User: The target is an acyl carrier protein from Actinomycetes.

Target sequence: MAYSEKEILDGLAEIIDEIAGVPAAEVTPEKSFVDDLDIDSLSMVEIAVAAQDKFGVEIPDDQLKDLKTVQDVINYIQK

Starting antibody Fv, numbered sequentially along each chain: VH: EVQLVQSGAEVKKPGESLKISCKASGYISTLPGNGWVRQMPGKGLEWMGIIYPSIGHTRYSPSFQGQVTISADKSISTAYLQWSSLKASDTAMYYCARQAKKKYSFEYWGQGTLVTVSS VL: DIQMTQSPSSLSASVGDRVTITCQASQDEEIYLNWYQQKPGKAPKLLIYDASNLGTGVPSRFSGSGSGTDFTLTISSLQPEDIATYYCQQFSLNLPWTFGQGTKVEIK

Folding the sequences together gives this model.
């Protein structure tokens, strides 16, 4: 399944808004989950699981820790 | 006043299907997670699962995976708990609860739906 | 699974007594620990979230403490309206998000 960056960003913004309460408009590719969006570990796991379901990818826990920004996740999903 | 309102008590026979509902009003309808909690007669609370209605994302307790279906219709701010084939052991009180924003807790609770399954 | 064990299972105390209920997790993980009060025939009510934060409208005689695997709910001066069953509940990185078995509090 191939998704564009925009499709992935829009989907992630919706997921982050729903799970972490961060307004979708604030979710931009350069934002850090921890430093910019104030997303904690539990929310990050729930966001990852939701993203796996939506985009049909696997994000193992050991790789999730390396995904610091929204762009990192976009890049991961596009692999 | 802002509320979570659950559908009324049910008396069913084994093998019947059932879908109970939990409707949010006011600002509670904007809260992210809708959880379901079972309380068997005289027993404690058991977390069954949670749904995030806006994205349809659902997580289940392993004890309930495959036993029930959690769903939502975000257009009417309503979450559902559903059985395809009830058992007598499903007799219990079922609560819905909403997760508070930016908190890992169930701050808002429905009044409960008593489900009685007997022949 | 993380199991939450409460102690005691039940207690009986006099009005004005200090009451302490403990909750112990079976595993040492990052736990967000909540306390709920359930009066007979009623839905649970959030008392304490994330170990020590008072829920909305909760009287100040209730307090929570603890970290790691050991958590405590304290009622500094038990009141007649505090007759209820008290549950701890954990949120963590791993499912399920479990409740303790409950502690029934009665007035002597």
């Amino acid at each position: 399944m191939a998704y564009s960056e925009k499709e992935i960003l829009d989907g992630l913004a919706e997921i982050i808004d729903e799970i972490a309460g961060v307004p979708a408009a604030e979710v931009t590719p350069e934002k850090s989950f921890v430093d910019d969006l104030d997303i904690d570990s539990l929310s990050m796991v729930e966001i990852a699981v939701a993203a796996q379901d939506k985009f049909g990818v696997e994000i193992p826990d050991d790789q999730l820790k390396d995904l610091k920004t929204v762009q990192d996740v976009i890049n991961y999903i596009q692999k | 006043e802002v509320q979570l309102v659950q559908s009324g008590a049910e008396v069913k026979k084994p093998g019947e299907s059932l879908k109970i509902s939990c409707k949010a009003s006011g600002y509670i309808s904007t809260l992210p997670g809708n959880g379901w909690v079972r309380q068997m007669p005289g027993k404690g609370l058991e977390w069954m699962g949670i749904i995030y209605p806006s994205i349809g994302h659902t997580r289940y307790s392993p004890s309930f995976q495959g036993q029930v279906t959690i769903s939502a219709d975000k257009s009417i701010s309503t979450a559902y708990l559903q059985w395809s084939s009830l058992k007598a052991s499903d007799t219990a009180m079922y609560y819905c609860a909403r997760q508070a924003k930016k908190k890992y807790s169930f701050e808002y609770w429905g009044q409960g739906t008593l489900v009685t399954v007997s022949s | 699974d993380i199991q939450m064990t409460q102690s005691p299972s039940s207690l009986s105390a006099s009005v004005g007594d200090r009451v302490t209920i403990t909750c112990q997790a079976s595993q040492d993980e990052e736990i967000y620990l909540n306390w709920y009060q359930q009066k007979p025939g009623k839905a649970p009510k959030l008392l304490i979230y994330d170990a020590s934060n008072l829920g909305t409208g909760v009287p100040s005689r209730f307090s929570g403490s603890g970290s790691g695997t050991d958590f405590t709910l304290t009622i500094s001066s038990l009141q007649p309206e505090d007759i209820a069953t008290y549950y701890c509940q954990q949120f963590s990185l791993n499912l399920p998000w479990t409740f303790g078995q409950g502690t029934k509090v009665e007035i002597k």

All structures and effects discussed here come from computation, and none has been measured experimentally.

What does W to Y at position 97 of VL do? This CDR-L3 tryptophan rests against the target's E46.

Reply: The substitution is predicted to be neutral, so the parent sequence keeps W97. The tyrosine only grazes target L42 and E46, while VH H57 gains a hydrogen bond to E46. That bond may offset the looser fit of the smaller ring.

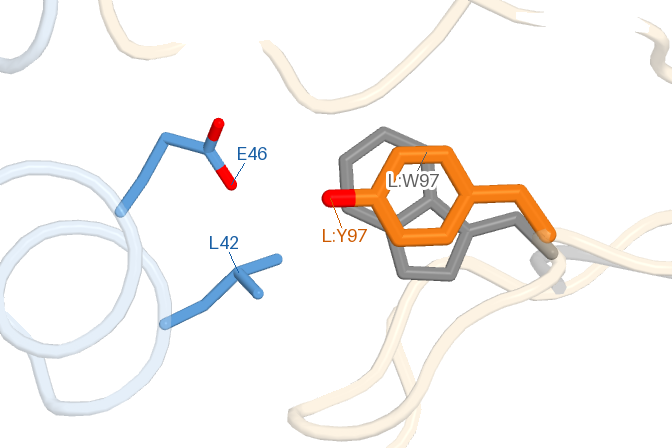
W to Y at VL position 97 near L42 and E46, with the old side chain gray, the new one orange and target residues blue, as in all the close-ups. Here and below, any dashes link polar atoms that lie close in one sampled model; the text follows the consensus of the predictions, so the two can differ.

User: VH Y104, in CDR-H3, lies against target D40 and L42 and hydrogen-bonds to D40 and S43, including the S43 backbone. What about Y to F at position 104?

Reply: This mutant is predicted to bind far worse, and its placement on the target is too uncertain to describe contacts. Phenylalanine lacks only the hydroxyl, which suggests that the tyrosine's hydrogen bonding matters at the start of this target helix.

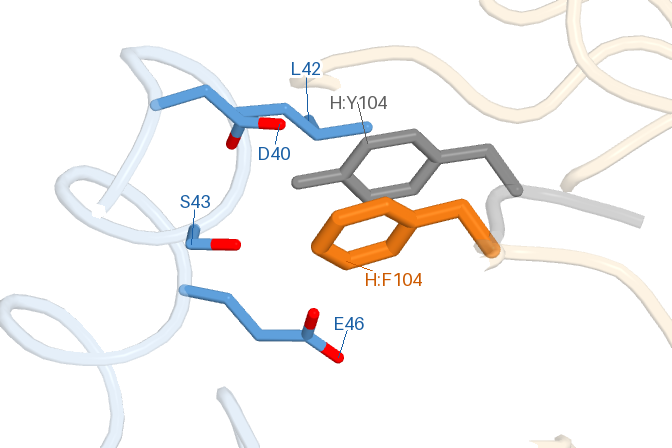
Y to F at VH position 104, with target D40, L42, S43 and E46.

User: And Y to D at position 104 of VH, replacing the same contacts with D40, L42 and S43?

Reply: That is predicted to be strongly deleterious, again without a reliable model of the complex. Aspartate is polar, but it is short, offers little surface to L42 and would probably bring a negative charge close to D40. Y104 stays.

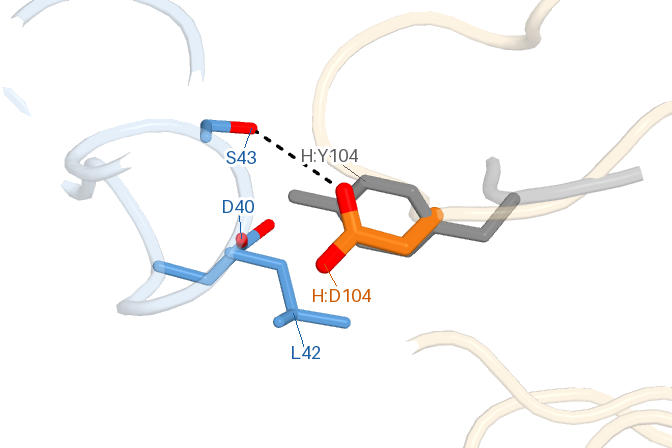
Y to D at VH position 104, with target D40, L42 and S43.

User: In CDR-H2, VH Y52 leans on target E18 and I19. How does Y to N at position 52 fare?

Reply: It is predicted to bind much worse, and no dependable binding arrangement emerges. The small, polar asparagine presumably cannot cover I19 and the aliphatic part of E18 as the ring does.

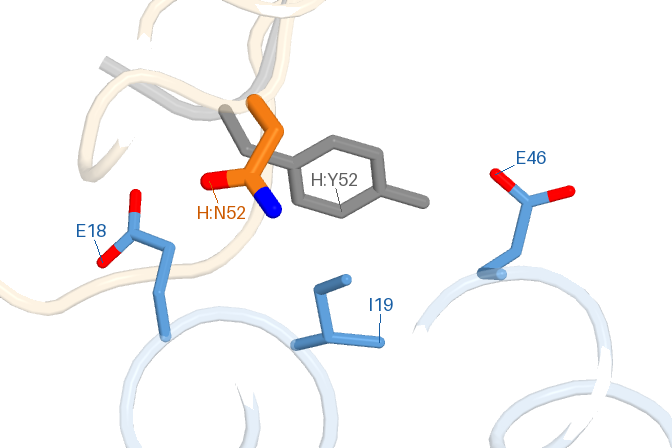
Y to N at VH position 52, overlaid on the parent's pose, with target E18, I19 and E46.

User: VL L93, in CDR-L3, touches target S41 and L42. What happens with L to V at position 93?

Reply: The substitution is predicted to be beneficial, and this mutant becomes the parent sequence. Valine keeps L42, leaves S41 and picks up V45. The shorter, branched side chain now has two hydrophobic partners on this helix, which is probably a better match than one hydrophobic partner and a serine.

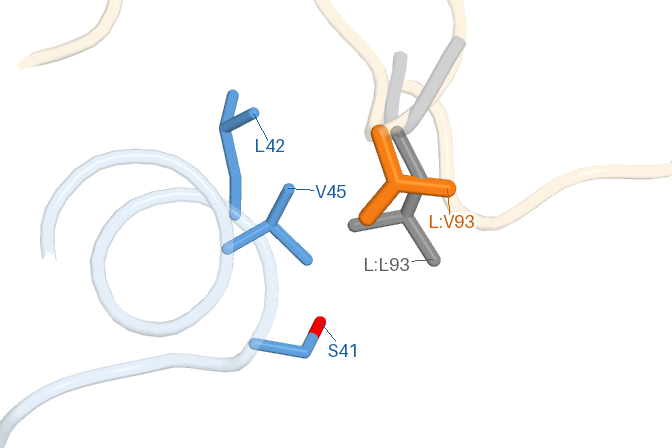
L to V at VL position 93, with target S41, L42 and V45.

User: VH Q99, in CDR-H3, has no consistent contact with the target. What about Q to R at position 99?

Reply: This mutant is predicted to bind better, so R99 joins VL V93 in the parent sequence. The arginine hydrogen-bonds to the backbone of target I19. Nearby, VH K101 gains salt bridges with D17 and E18 and lies against E18, while VH Y52 loses its E18 contact and VH S54 its backbone hydrogen bond to E18. A long, positive side chain plausibly suits this acidic helix end, though the benefit may come partly through K101.

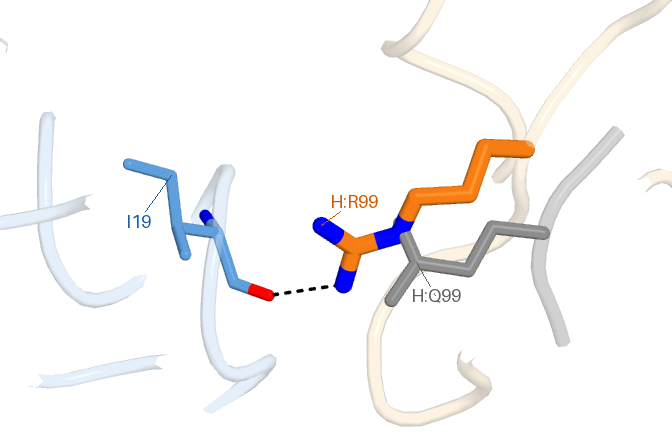
Q to R at VH position 99, with target I19.

User: VH R59, in CDR-H2, forms a salt bridge with target E46 and lies along E46 and V49. What does R to H at position 59 do?

Reply: It is predicted to be strongly deleterious, and the mutant cannot be placed on the target with confidence. Histidine is shorter and mostly uncharged at neutral pH, so it is probably a poor partner for E46.

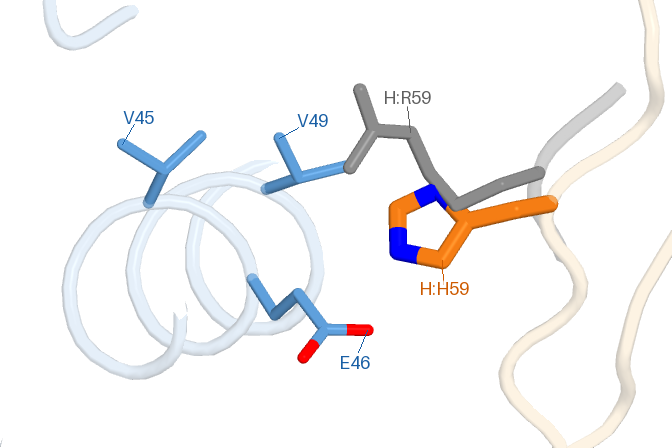
R to H at VH position 59, with target V45, E46 and V49.

User: What if those contacts with E46 and V49 are changed by R to S at position 59 of VH?

Reply: The mutant is predicted to bind far worse. Serine makes no lasting contact with the target. E46 instead takes a hydrogen bond from VH Y52 and a salt bridge from VH R99, and VH K101 loses its bridge to E18. These rearrangements apparently cannot replace the arginine's charge and reach, and R59 stays.

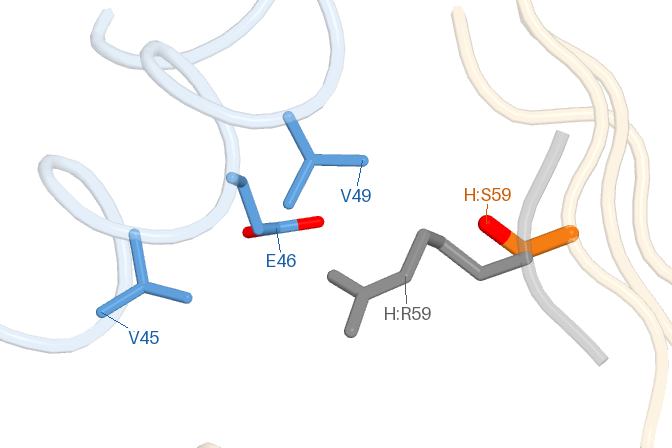
R to S at VH position 59, with target V45, E46 and V49.

User: VH P32, in CDR-H1, sits against target E18. How does P to S at position 32 fare?

Reply: It is predicted to be beneficial and is carried into the parent sequence. Serine hydrogen-bonds to the backbone of E18. VH Y52 and S54 recover their contacts with E18, and Y52 adds a hydrogen bond to E46. In exchange, VH K101 loses its salt bridge with E18 and VH Y104 its hydrogen bond to D40. Unlike proline, serine can donate a hydrogen bond, which likely suits the exposed backbone near the end of this helix.

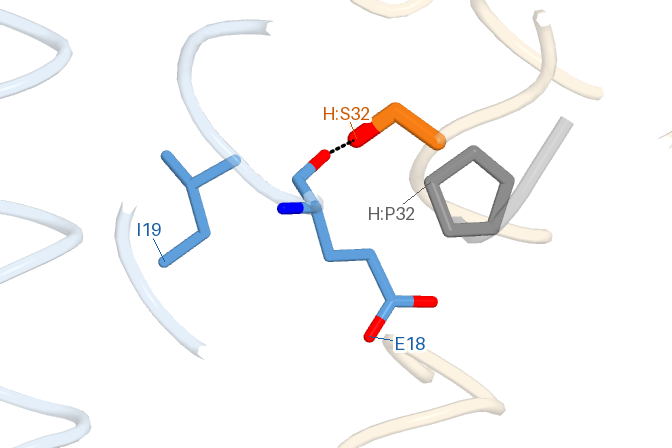
P to S at VH position 32, with target E18 and I19.

User: VL S92, in CDR-L3, only brushes target L42. What about S to G at position 92?

Reply: The predicted effect is neutral, and the parent sequence retains serine. Glycine is just as marginal against L42, although VL Y32 gains a contact with D40. The serine side chain seems to contribute little to the interface.

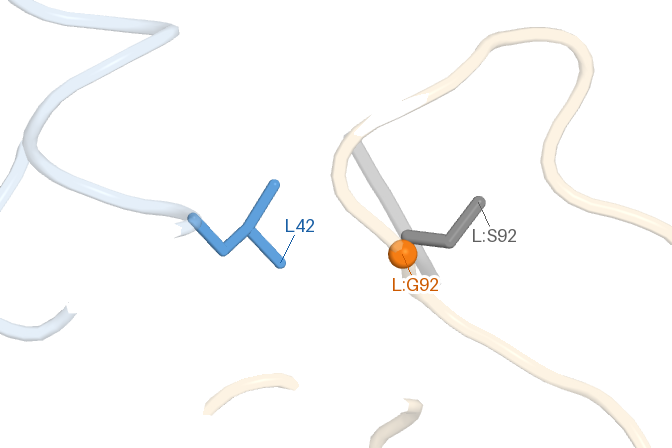
S to G at VL position 92, with target L42.

User: VH Y52 now touches target E18 and I19 and hydrogen-bonds to E46. What does Y to W at position 52 do?

Reply: This mutant is predicted to bind worse, though the loss is smaller than with asparagine. Tryptophan contacts all three residues but makes no hydrogen bond to E46. VH R59 loses its salt bridge with E46, and VL W97 loses contact with it too. VH R99 switches from the I19 backbone to E46, while VH Y104 regains contact and a hydrogen bond with D40. A ring appears useful here, but the bulkier one probably disturbs the arrangement around E46.

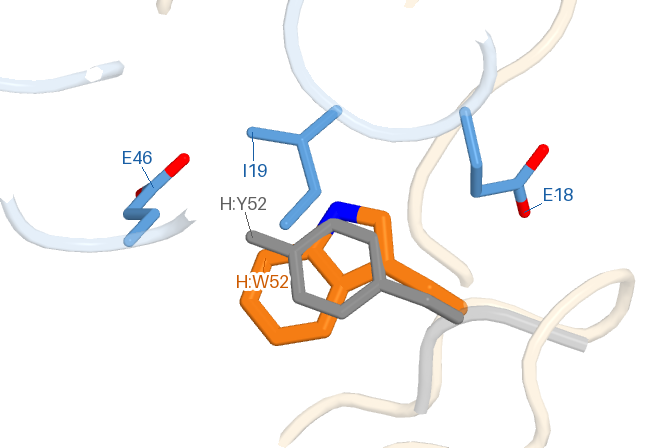
Y to W at VH position 52, with target E18, I19 and E46.

User: VH K102, in CDR-H3, hydrogen-bonds to the backbone of G21 in a target loop. What about K to M at position 102?

Reply: The substitution is predicted to be deleterious. Methionine still lies against G21, but the hydrogen bond is gone. It has a similar length without the charged amine, so the lysine's polar tip is probably what matters on this acidic target.

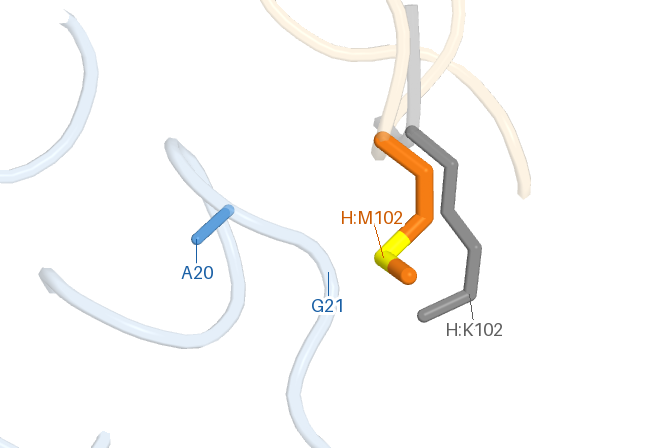
K to M at VH position 102, with target A20 and G21.

User: In the current parent sequence, VH Y104 contacts target L42 and S43 and hydrogen-bonds to S43. How does Y to S at position 104 fare?

Reply: It is predicted to bind much worse. Serine makes only a faint contact with L42 and no bond to S43. Taken with phenylalanine and aspartate, this suggests that the position needs both a ring to cover L42 and a hydroxyl held far enough out to reach S43.

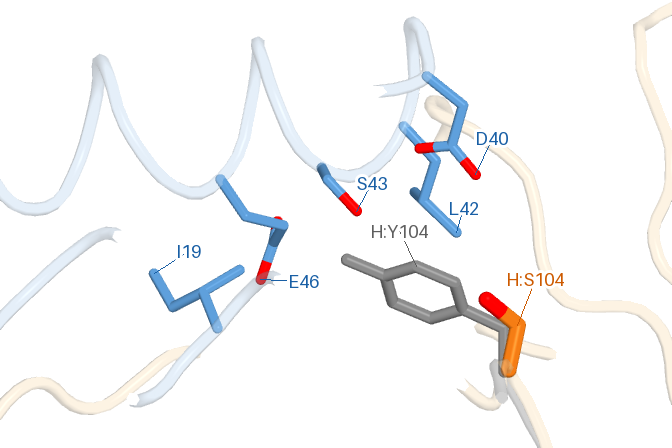
Y to S at VH position 104, with target I19, D40, L42, S43 and E46.

User: VH R59 still pairs with target E46 and touches V49. What happens with R to K at position 59?

Reply: That is predicted to be strongly deleterious. Lysine keeps the salt bridge with E46 but loses V49, while VH Y104 gains hydrogen bonds to D40 and the S43 backbone. Positive charge alone seems insufficient. Arginine's longer side chain and flat guanidinium group may let it engage E46 and V49 together, although the contacts only partly explain so large a drop.

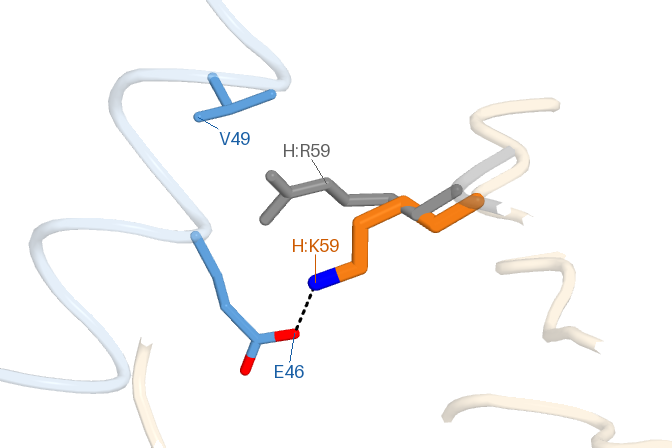
R to K at VH position 59, with target E46 and V49.

User: VH H57, in CDR-H2, lies against target V49, A50 and D53 and hydrogen-bonds to D53. What about H to I at position 57?

Reply: The mutant is predicted to bind worse, so H57 stays. Isoleucine touches A50 and D53 but loses both V49 and the hydrogen bond. Histidine probably suits this mixed surface because its ring can cover the hydrophobic residues while offering a polar nitrogen to the aspartate.

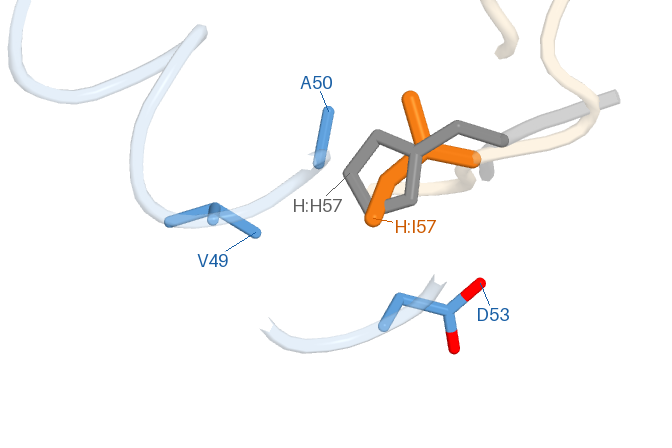
H to I at VH position 57, with target V49, A50 and D53.

User: What does R to Y at position 59 of VH do, given the arginine's salt bridge with target E46 and contact with V49?

Reply: It is predicted to bind far worse. Tyrosine retains V49 but cannot form the salt bridge. VH R99 trades the I19 backbone for E46, VH I55 loses I19, and VH Y104 gives up its packing against S43 while gaining contact and a hydrogen bond with D40. Covering V49 without the charge appears insufficient as well.

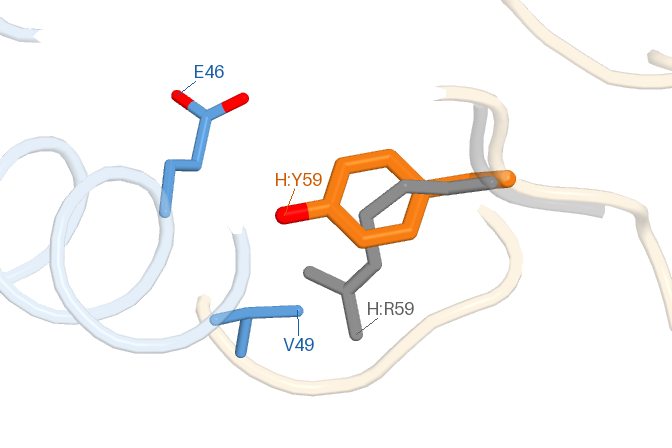
R to Y at VH position 59, with target E46 and V49.

User: And R to F at position 59 of VH, at the same site beside E46 and V49?

Reply: This too is predicted to be strongly deleterious. Phenylalanine lies against both residues but has no charge to offer E46. VH R99 again leaves I19 for E46, and VH H57 loses V49 and its hydrogen bond to D53. VH Y104 gains bonds to D40 and the S43 backbone, which apparently do not make up for these losses. The parent sequence keeps R59.

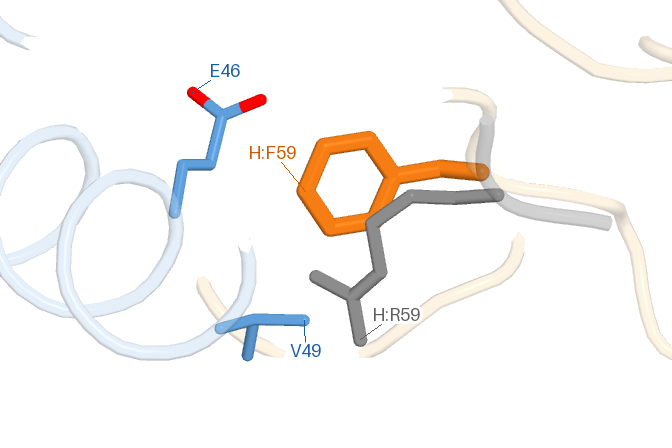
R to F at VH position 59, with target E46 and V49.

User: VH I55, in CDR-H2, nestles against target E14, I15, E18 and I19. How does I to D at position 55 fare?

Reply: It is predicted to bind much worse, with no trustworthy model of the complex. Aspartate would remove a hydrophobic partner for I15 and I19 and put a negative charge between two glutamates, both of which are probably costly.

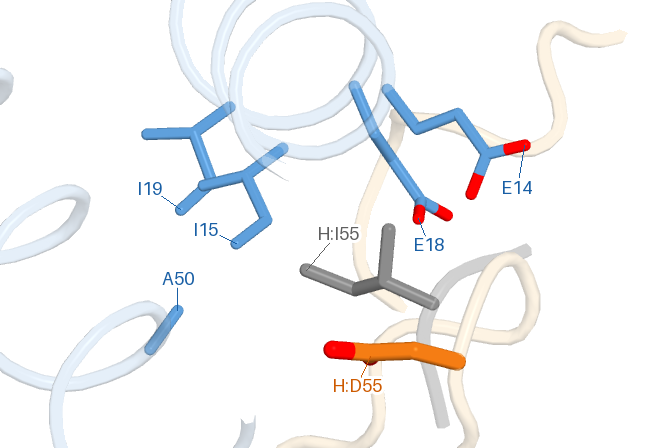
I to D at VH position 55, overlaid on the parent's pose, with target E14, I15, E18, I19 and A50.

User: Which design is best overall?

Reply: It is the one combining L to V at position 93 of VL, Q to R at position 99 of VH and P to S at position 32 of VH. It is predicted to bind far better than the starting antibody, and its interface is modelled with confidence.

Its sequence: VH: EVQLVQSGAEVKKPGESLKISCKASGYISTLSGNGWVRQMPGKGLEWMGIIYPSIGHTRYSPSFQGQVTISADKSISTAYLQWSSLKASDTAMYYCARRAKKKYSFEYWGQGTLVTVSS VL: DIQMTQSPSSLSASVGDRVTITCQASQDEEIYLNWYQQKPGKAPKLLIYDASNLGTGVPSRFSGSGSGTDFTLTISSLQPEDIATYYCQQFSVNLPWTFGQGTKVEIK

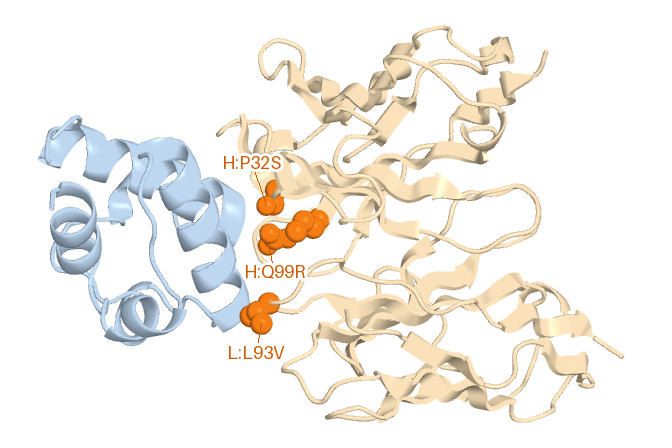
The whole final complex, with the target pale blue, the antibody pale orange and the side chains that differ from the start as orange spheres.

User: What does this target want from a binder?

Reply: The predictions favor a binder that spans two helices, covering their hydrophobic residues and pairing with the acids around them.

On the target helix from E14 to A20, they favor hydrophobic VH I55 against I15 and I19, and VH Y52 reaching from E18 and I19 across to E46. The backbone at the end of this helix and in the following loop takes hydrogen bonds from VH S32, R99 and K102, while VH K101 pairs with D17.

On the helix from S41 to D53, they favor VH R59 for both E46 and V49, VH Y104 for L42 and S43, VH H57 for V49, A50 and D53, and a compact VL V93 against L42 and V45. VL positions 92 and 97 each tolerate the one substitution tried.

The predictions argue against acidic residues at VH positions 55 and 104, a much smaller or larger residue at VH position 52, and nonpolar replacements for VH H57 and K102. Even conservative substitutions of VH R59 and Y104 are predicted to cost a great deal.